The target is an acyl carrier protein from Streptomyces, possibly one domain of a longer chain: MSDTTRSADLRDVMGQVLGVDASELADDFGPNQVATWTSLKHLELVVSLEEVYGVSLTQQDVRAMRSVAAVREILAGHGVTA
The binder is a nanobody of 126 residues, and its starting sequence is: QVQLVESGGGLVQAGDSLRLSCAASGRTISDYSMAWFRQAPGKEREFVAAISRSLGLAYYADSVRGRFTISKDNAKNTVNLRMNSLKSEDTAIYYCAAVSGKMGFGLVDEDNIDYWGQGTQVTVSS

In silico complex, binder last:
Amino acid sequence: MSDTTRSADLRDVMGQVLGVDASELADDFGPNQVATWTSLKHLELVVSLEEVYGVSLTQQDVRAMRSVAAVREILAGHGVTA
Amino acid sequence: QVQLVESGGGLVQAGDSLRLSCAASGRTISDYSMAWFRQAPGKEREFVAAISRSLGLAYYADSVRGRFTISKDNAKNTVNLRMNSLKSEDTAIYYCAAVSGKMGFGLVDEDNIDYWGQGTQVTVSS
Repeated sequence: MSDTTRSADLRDVMGQVLGVDASELADDFGPNQVATWTSLKHLELVVSLEEVYGVSLTQQDVRAMRSVAAVREILAGHGVTA
Repeated sequence: QVQLVESGGGLVQAGDSLRLSCAASGRTISDYSMAWFRQAPGKEREFVAAISRSLGLAYYADSVRGRFTISKDNAKNTVNLRMNSLKSEDTAIYYCAAVSGKMGFGLVDEDNIDYWGQGTQVTVSS
């Protein structure tokens, strides 16, 4: 009940940060496929995910953010279904 | 401490555009994530759009994506909602909201909002 609230679409959050259309963000999309996913953008993504979803990402989480699917799993580990 | 006043509502026809504005006083909106919610007759208030404090990134409910645009004007201390291609389903009272903490859009209940405006009516006739 309390954990089933609809979350903001992860692809929209990531697309806004990375400057990529949300429709291009397949689950296996990662830093290897787009030049705009720089170290700075990675940190901006962390800030945005924490702000939007109300989570505190660990250093391990941040290092593991290597694909859309990985980000979705990390958020699920924090109780967020994106 | 923050007062939010919406303006720009009115009666329009389906397909029209409308621009809502939310003027903030008391504190600068750069310290807040800002959002628009709406409440149609007989329905619960629902999220429409938000713009984040940290990076100024915009987020939208699925029902308005591609039609509505949220923006902040820090110099005027306002947040705006440009609404294009309006539909009768968009008829509602539109509320401006401010969040000092984390937004939690998919988890937003009204308890996460620190300040609400009083609302402006938008009516879209078919």

Acyl carrier proteins are small helical proteins that carry growing acyl chains during biosynthesis. The site on this one combines three kinds of surface. Helical residues Val13, Val17, Val47 and Val52 offer apolar patches, with Gln16 among them. Glu44, Glu50 and Glu51 make a neighbouring stretch acidic. A loop near the start of the chain brings Arg6, Ser7 and Ala8.

In the starting design, CDR2 supplies Arg53, which forms a salt bridge with target Glu51, and Ser54, which hydrogen-bonds to the same residue. Leu55 rests on target Glu44, Leu57 on Gln16, and Tyr59 on Val13 and Val52. In CDR3, Met103 and Gly104 pair backbone to backbone with target Glu51 and Val52. Numbering is sequential along each chain, not an antibody scheme. Everything here is computed: a model's estimate of the interface, not a laboratory measurement, decides each outcome, and real binding is unknown.

Trial 1 makes the replacement L57I in CDR2. Predicted affinity rises, and I57 joins the current lead. Leu57 touches only target Gln16, whereas Ile57 reaches Val13, Gln16, Val17 and Val52. Both side chains are apolar and equal in size, so the likely benefit is the better fit of the branched shape among the valines.

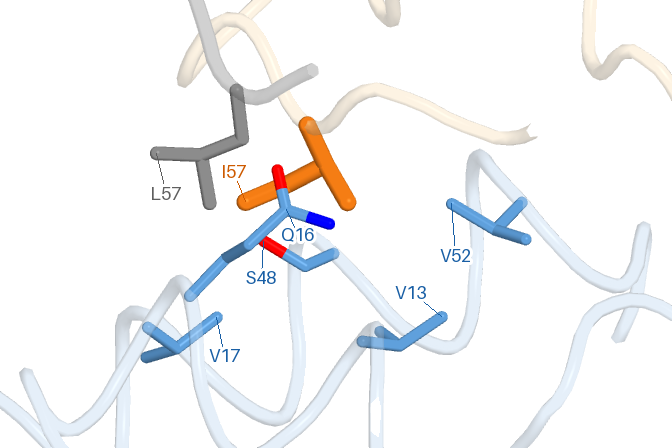
Close-up of L57I with target residues Val13, Gln16, Val17, Ser48 and Val52; the old side chain is gray, the new one orange and the target blue. Only one of the repeated predictions is pictured each time, with dashes for its possible hydrogen bonds; the description keeps to bonds found in a majority of the models.

Trial 2 tests the same position with I57T. Predicted affinity falls sharply, and the current lead keeps Ile57. Ile57 sits against three target valines and Gln16; with threonine, the model no longer settles on a placement, so there are no new contacts to compare. Threonine is branched too, but smaller and more polar, which probably suits this apolar patch less well.

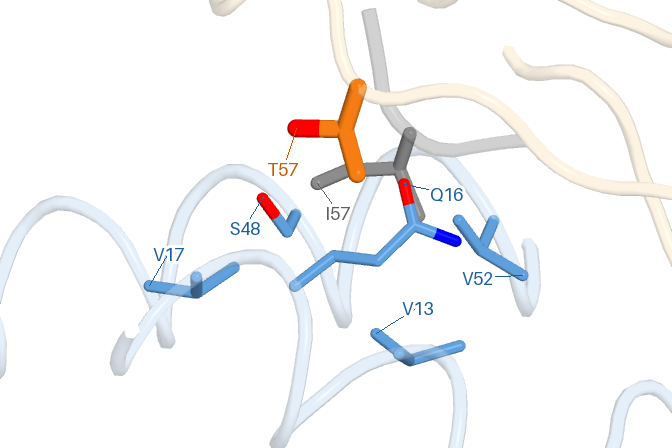
Close-up of I57T with target residues Val13, Gln16, Val17, Ser48 and Val52.

Trial 3 moves to CDR3 with M103I. Predicted affinity is essentially unchanged, and the current lead stays as it is. Residue 103 keeps its backbone pairing with target Glu51, while its side chain moves from Val52 to Glu51. The preserved backbone pairing may explain why the swap matters so little.

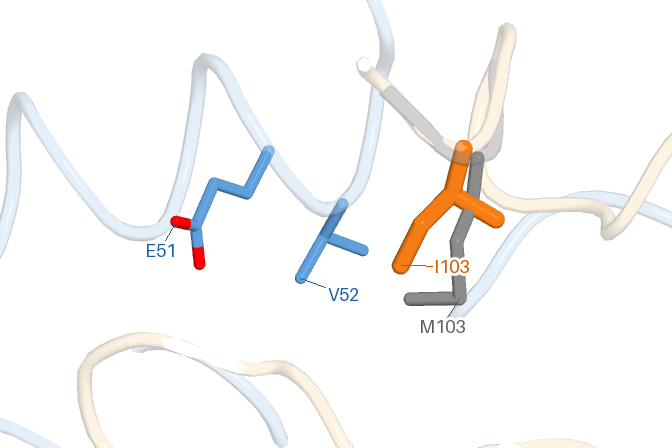
Close-up of M103I with target residues Glu51 and Val52.

Trial 4 combines S54N and I57H in CDR2 with G106Y in CDR3. Predicted affinity drops sharply, and none of the three is kept. In the lead, Ser54 hydrogen-bonds to target Glu51, Ile57 fills the valine patch, and Gly106 only grazes the surface around Arg6 and Tyr53. The variant has no reliable placement, so its contacts explain nothing. Polar histidine at 57 is a plausible contributor, but the trial cannot separate it from the others.

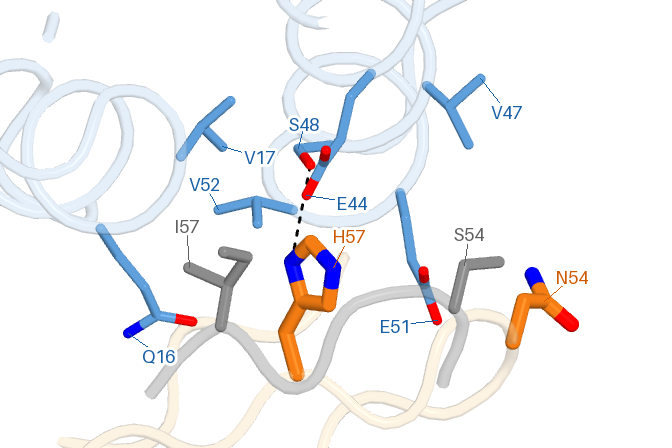
Close-up of I57H and S54N with target residues Gln16, Val17, Glu44, Val47, Ser48, Glu51 and Val52.

Trial 5 joins S52R in CDR2 to M103F and F105I in CDR3. Predicted affinity again falls steeply, and the current lead is unchanged. Before the change, Ser52 lightly meets target Glu51 and Val52, Met103 pairs with Glu51, and the backbone of Phe105 hydrogen-bonds to Ser7. Afterwards the model is unsure where the binder sits, and the contacts cannot say which replacement is responsible.

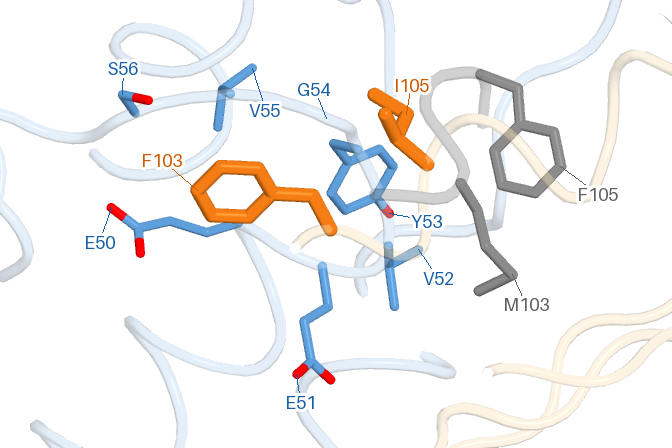
Close-up of F105I and M103F, the variant laid onto the earlier design's pose, with target residues Glu50, Glu51, Val52, Tyr53, Gly54, Val55 and Ser56.

Trial 6 returns to position 57 with I57E. Predicted affinity falls sharply, and Ile57 remains. The valine contacts give way to an uncertain placement. As a single replacement this is informative: a negative charge is probably costly beside apolar side chains, with acidic Asp12 also nearby on the target.

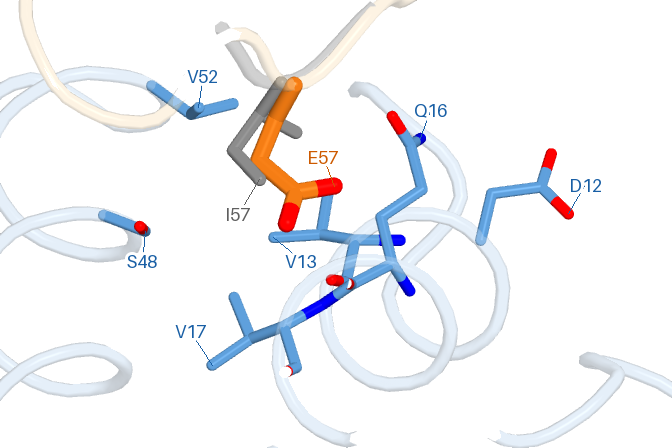
Close-up of I57E, the variant laid onto the earlier design's pose, with target residues Asp12, Val13, Gln16, Val17, Ser48 and Val52.

Trial 7 makes L55F in CDR2. Predicted affinity rises sharply, and Phe55 enters the current lead. Leu55 rests on target Glu44 alone; Phe55 covers both Glu44 and Val47. The gain comes even though the binder's Asp62 loses its salt bridge with target Arg6. The larger aromatic ring probably helps by burying more apolar surface.

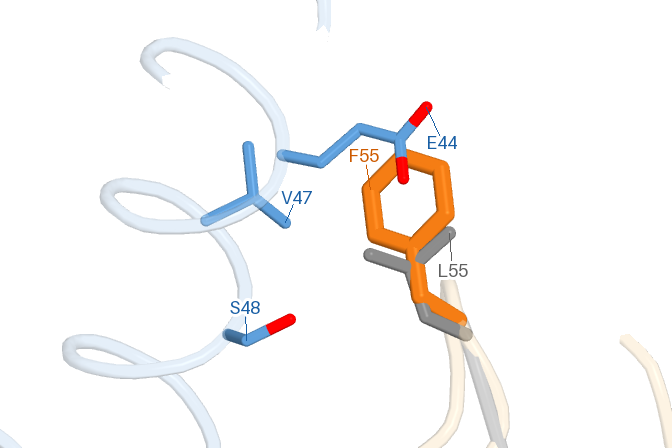
Close-up of L55F with target residues Glu44, Val47 and Ser48.

Trial 8 brings together S33H in CDR1 and G106Q and L107K in CDR3. Predicted affinity rises, and all three are carried forward. Ser33 has no steady contact in the lead, but His33 lies against target Glu51. Gln106 now rests on Tyr53, where Gly106 only skimmed Arg6 and Ser7. Leu107 leaves Arg6, and Lys107 hydrogen-bonds through its side chain to the backbone of Gly54. The pose also shifts: Lys102 gives up its contacts with Gly54, Val55 and Ser56 for a salt bridge with Glu50. The gain belongs to the set, not to any one member.

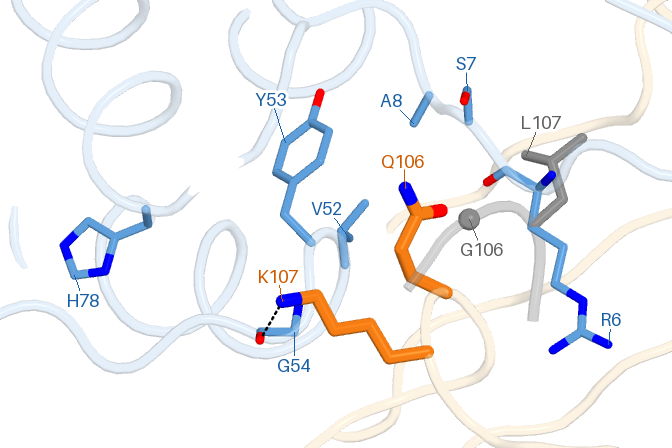
Close-up of G106Q and L107K, the old binder laid onto the new pose, with target residues Arg6, Ser7, Ala8, Val52, Tyr53, Gly54 and His78.

Trial 9 revisits CDR3 with M103S. Predicted affinity holds level, and the current lead keeps Met103. Met103 rests on target Gly54 and Val55; the smaller Ser103 makes only slight contact with Glu51 and Gly54, and Lys102 loses its salt bridge with Glu50. Since isoleucine was also neutral here, this side chain seems to carry little of the predicted binding.

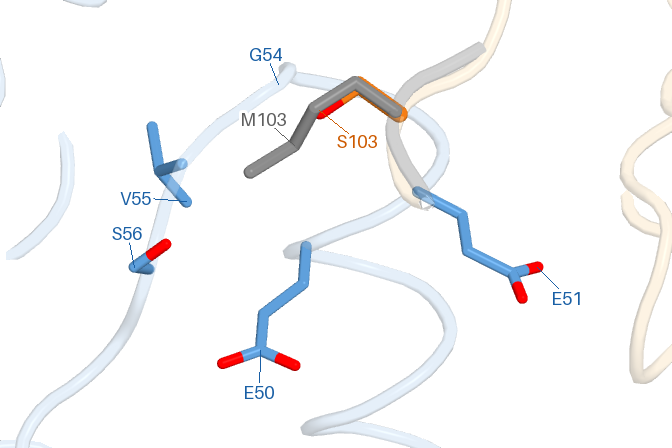
Close-up of M103S with target residues Glu50, Glu51, Gly54, Val55 and Ser56.

Trial 10 combines S54Y and F55L in CDR2 with K107R in CDR3. Predicted affinity falls sharply, and the three are set aside. Tyr54 keeps its backbone hydrogen bond to target Glu51 but loses the one from the serine side chain. Leu55 still meets Glu44 and Val47. Arg107 no longer bonds to the backbone of Gly54 and merely grazes Arg6, a residue of like charge. The pose shifts as well, so the loss cannot be assigned, although F55L reverses a replacement that helped on its own.

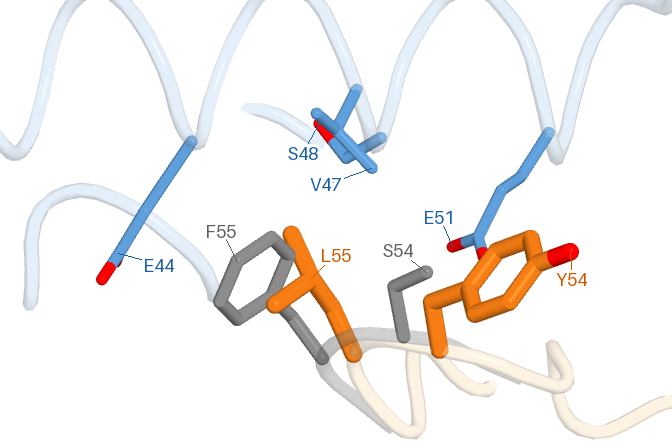
Close-up of F55L and S54Y with target residues Glu44, Val47, Ser48 and Glu51.

Trial 11 pairs A58T in CDR2 with F105L and E110A in CDR3. Predicted affinity rises, and the set becomes part of the current lead. Thr58 keeps the backbone hydrogen bond to target Gln16 and adds one from its side chain. Leu105 trades a backbone bond to Arg6 for backbone pairing with Glu51 and Val52, and also rests on Val52. Glu110 had only grazed Arg6; Ala110 has no steady contact. In the shifted pose, Tyr59 gains Ser7 and loses Val52, while Lys102 loses its salt bridge with Glu50. The new hydrogen bonds may help, but no single replacement can take the credit.

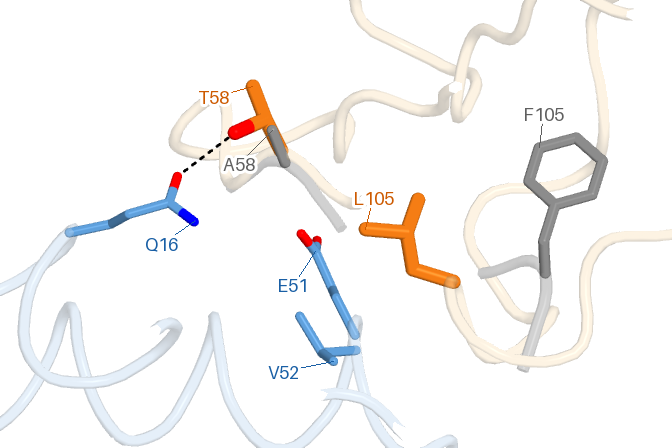
Close-up of F105L and A58T with target residues Gln16, Glu51 and Val52.

Trial 12 applies R53H in CDR2 and D109L and D111Y in CDR3. Predicted affinity falls sharply, and the current lead stands. His53 still hydrogen-bonds to target Glu51, but the salt bridge made by Arg53 is gone. Leu109 gains contact with Arg6, Ser7 and Ala8, while residue 111 has no steady contact before or after. Losing a full positive charge opposite glutamate is a likely part of the cost, though the replacements were not tested apart.

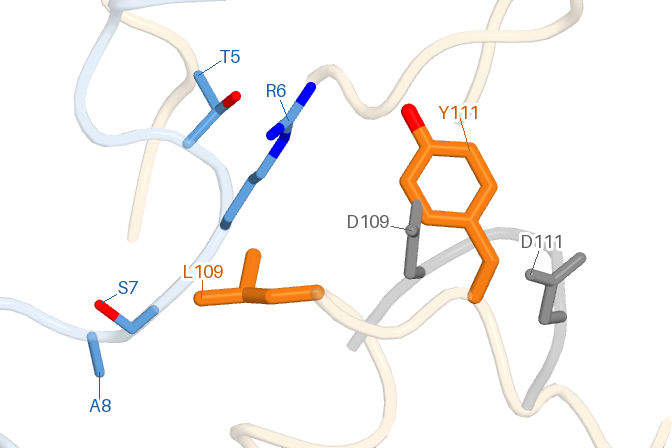
Close-up of D109L and D111Y, the old binder laid onto the new pose, with target residues Thr5, Arg6, Ser7 and Ala8.

Trial 13 joins S52H and F55A in CDR2 to G104Q in CDR3. Predicted affinity falls sharply, and nothing is carried forward. Phe55 had covered target Glu44 and Val47, while Ser52 and Gly104 made only light contact around Glu51. The variant has no dependable placement. Alanine offers far less apolar surface than phenylalanine, which may contribute, but the trial does not isolate it.

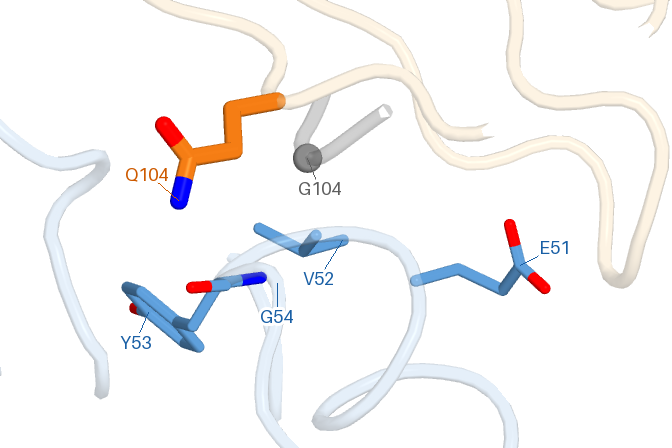
Close-up of G104Q with target residues Glu51, Val52, Tyr53 and Gly54.

Trial 14 sets I57G and Y59S in CDR2 beside D111Y in CDR3. Predicted affinity falls sharply, and the current lead persists. Ile57 had spanned Val13, Gln16, Val17, Ser48 and Val52 of the target; Gly57 only skims Ser48 and Val52. Ser59 keeps Ala8 but loses Arg6 and Ser7, and Thr58 loses both bonds to Gln16. Removing two large side chains probably leaves too little contact, with their shares unresolved.

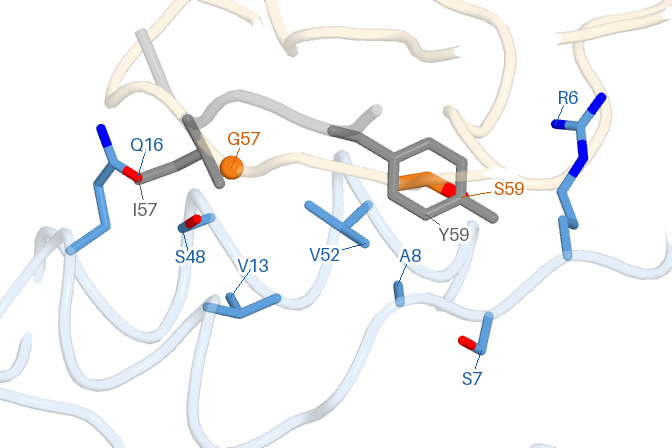
Close-up of I57G and Y59S with target residues Arg6, Ser7, Ala8, Val13, Gln16, Ser48 and Val52.

Trial 15 tests L105M alone in CDR3. Predicted affinity falls, and Leu105 stays. Met105 keeps the backbone pairing with target Glu51 and Val52 and still rests on Val52. The visible loss is elsewhere: Tyr59 no longer touches Ser7 or bonds to its backbone. The contacts do not show why a change at 105 should have that effect.

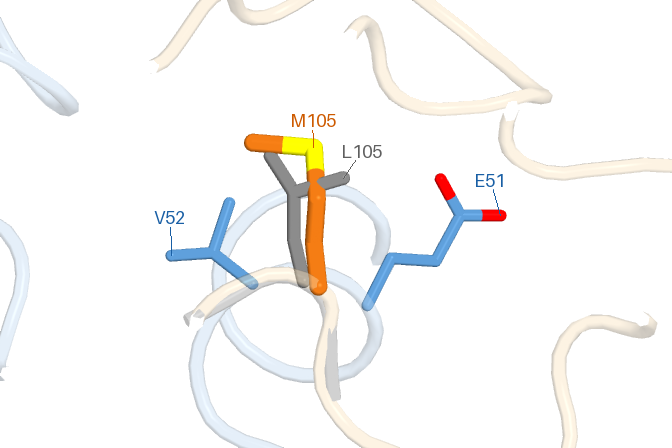
Close-up of L105M with target residues Glu51 and Val52.

Trial 16 combines F55L, T58I and Y59R, all in CDR2. Predicted affinity falls sharply, and the current lead is retained. Leu55 still meets target Glu44 and Val47. Ile58 keeps the backbone bond to Gln16 but cannot make the side-chain one. Arg59 holds only Ala8, losing Arg6 and Ser7; placing a positive charge near Arg6 is probably unfavorable, though the three effects remain entangled.

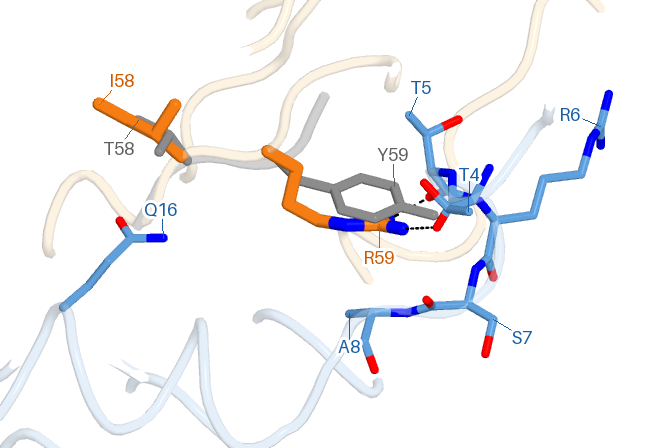
Close-up of Y59R and T58I with target residues Thr4, Thr5, Arg6, Ser7, Ala8 and Gln16.

Trial 17 places G56R in CDR2 with G104L and L105M in CDR3. Predicted affinity falls sharply, and the three are dropped. Gly56 and Gly104 had touched the target only lightly, at Gln16 and around Val52, while Leu105 paired with Glu51 and Val52. No trustworthy placement emerges. L105M was already unfavorable alone, but the drop here is larger, so the bulkier residues at the two glycines may add to it.

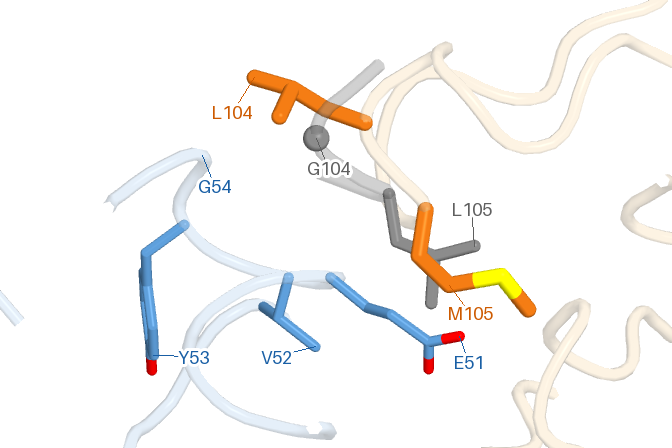
Close-up of L105M and G104L with target residues Glu51, Val52, Tyr53 and Gly54.

The best design overall is the lead set in trial 11, with predicted affinity far above the start; it carries S33H, L55F, L57I, A58T, F105L, G106Q, L107K and E110A: QVQLVESGGGLVQAGDSLRLSCAASGRTISDYHMAWFRQAPGKEREFVAAISRSFGITYYADSVRGRFTISKDNAKNTVNLRMNSLKSEDTAIYYCAAVSGKMGLQKVDADNIDYWGQGTQVTVSS

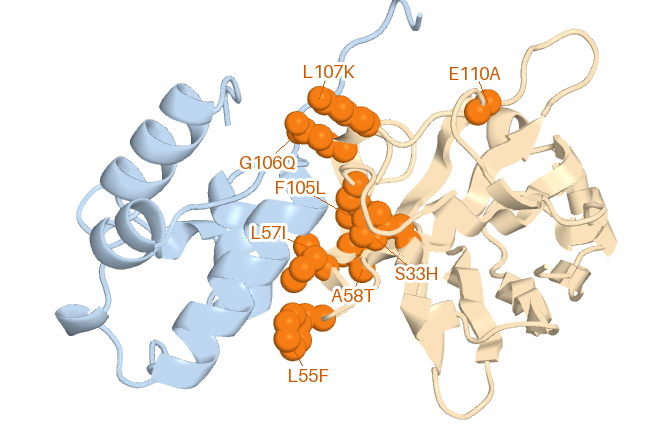
The whole final complex, target pale blue and binder pale orange, with the side chains that differ from the start as orange spheres.

What, then, does this target want from a binder? The predictions favor a CDR2 that sets apolar side chains against the valines. Position 57 gives the clearest lesson: isoleucine is preferred over leucine, and threonine and glutamate each fail alone. Position 55 favors a large aromatic, since phenylalanine beats leucine in a direct comparison. Around these, the predictions favor keeping Arg53 and Ser54 opposite the acidic Glu51 and Tyr59 against the Arg6 loop, although their replacements were only tested in company.

In CDR3, leucine at 105 is favored over methionine, while position 103 tolerates methionine, isoleucine or serine. His33, Thr58, Gln106, Lys107 and Ala110 arrived in favorable sets, so their individual worth is open. What the predictions advise against is polarity or charge at 57. More tentatively, they also disfavor added bulk at Gly56 and Gly104, and a positive charge at 59 near Arg6.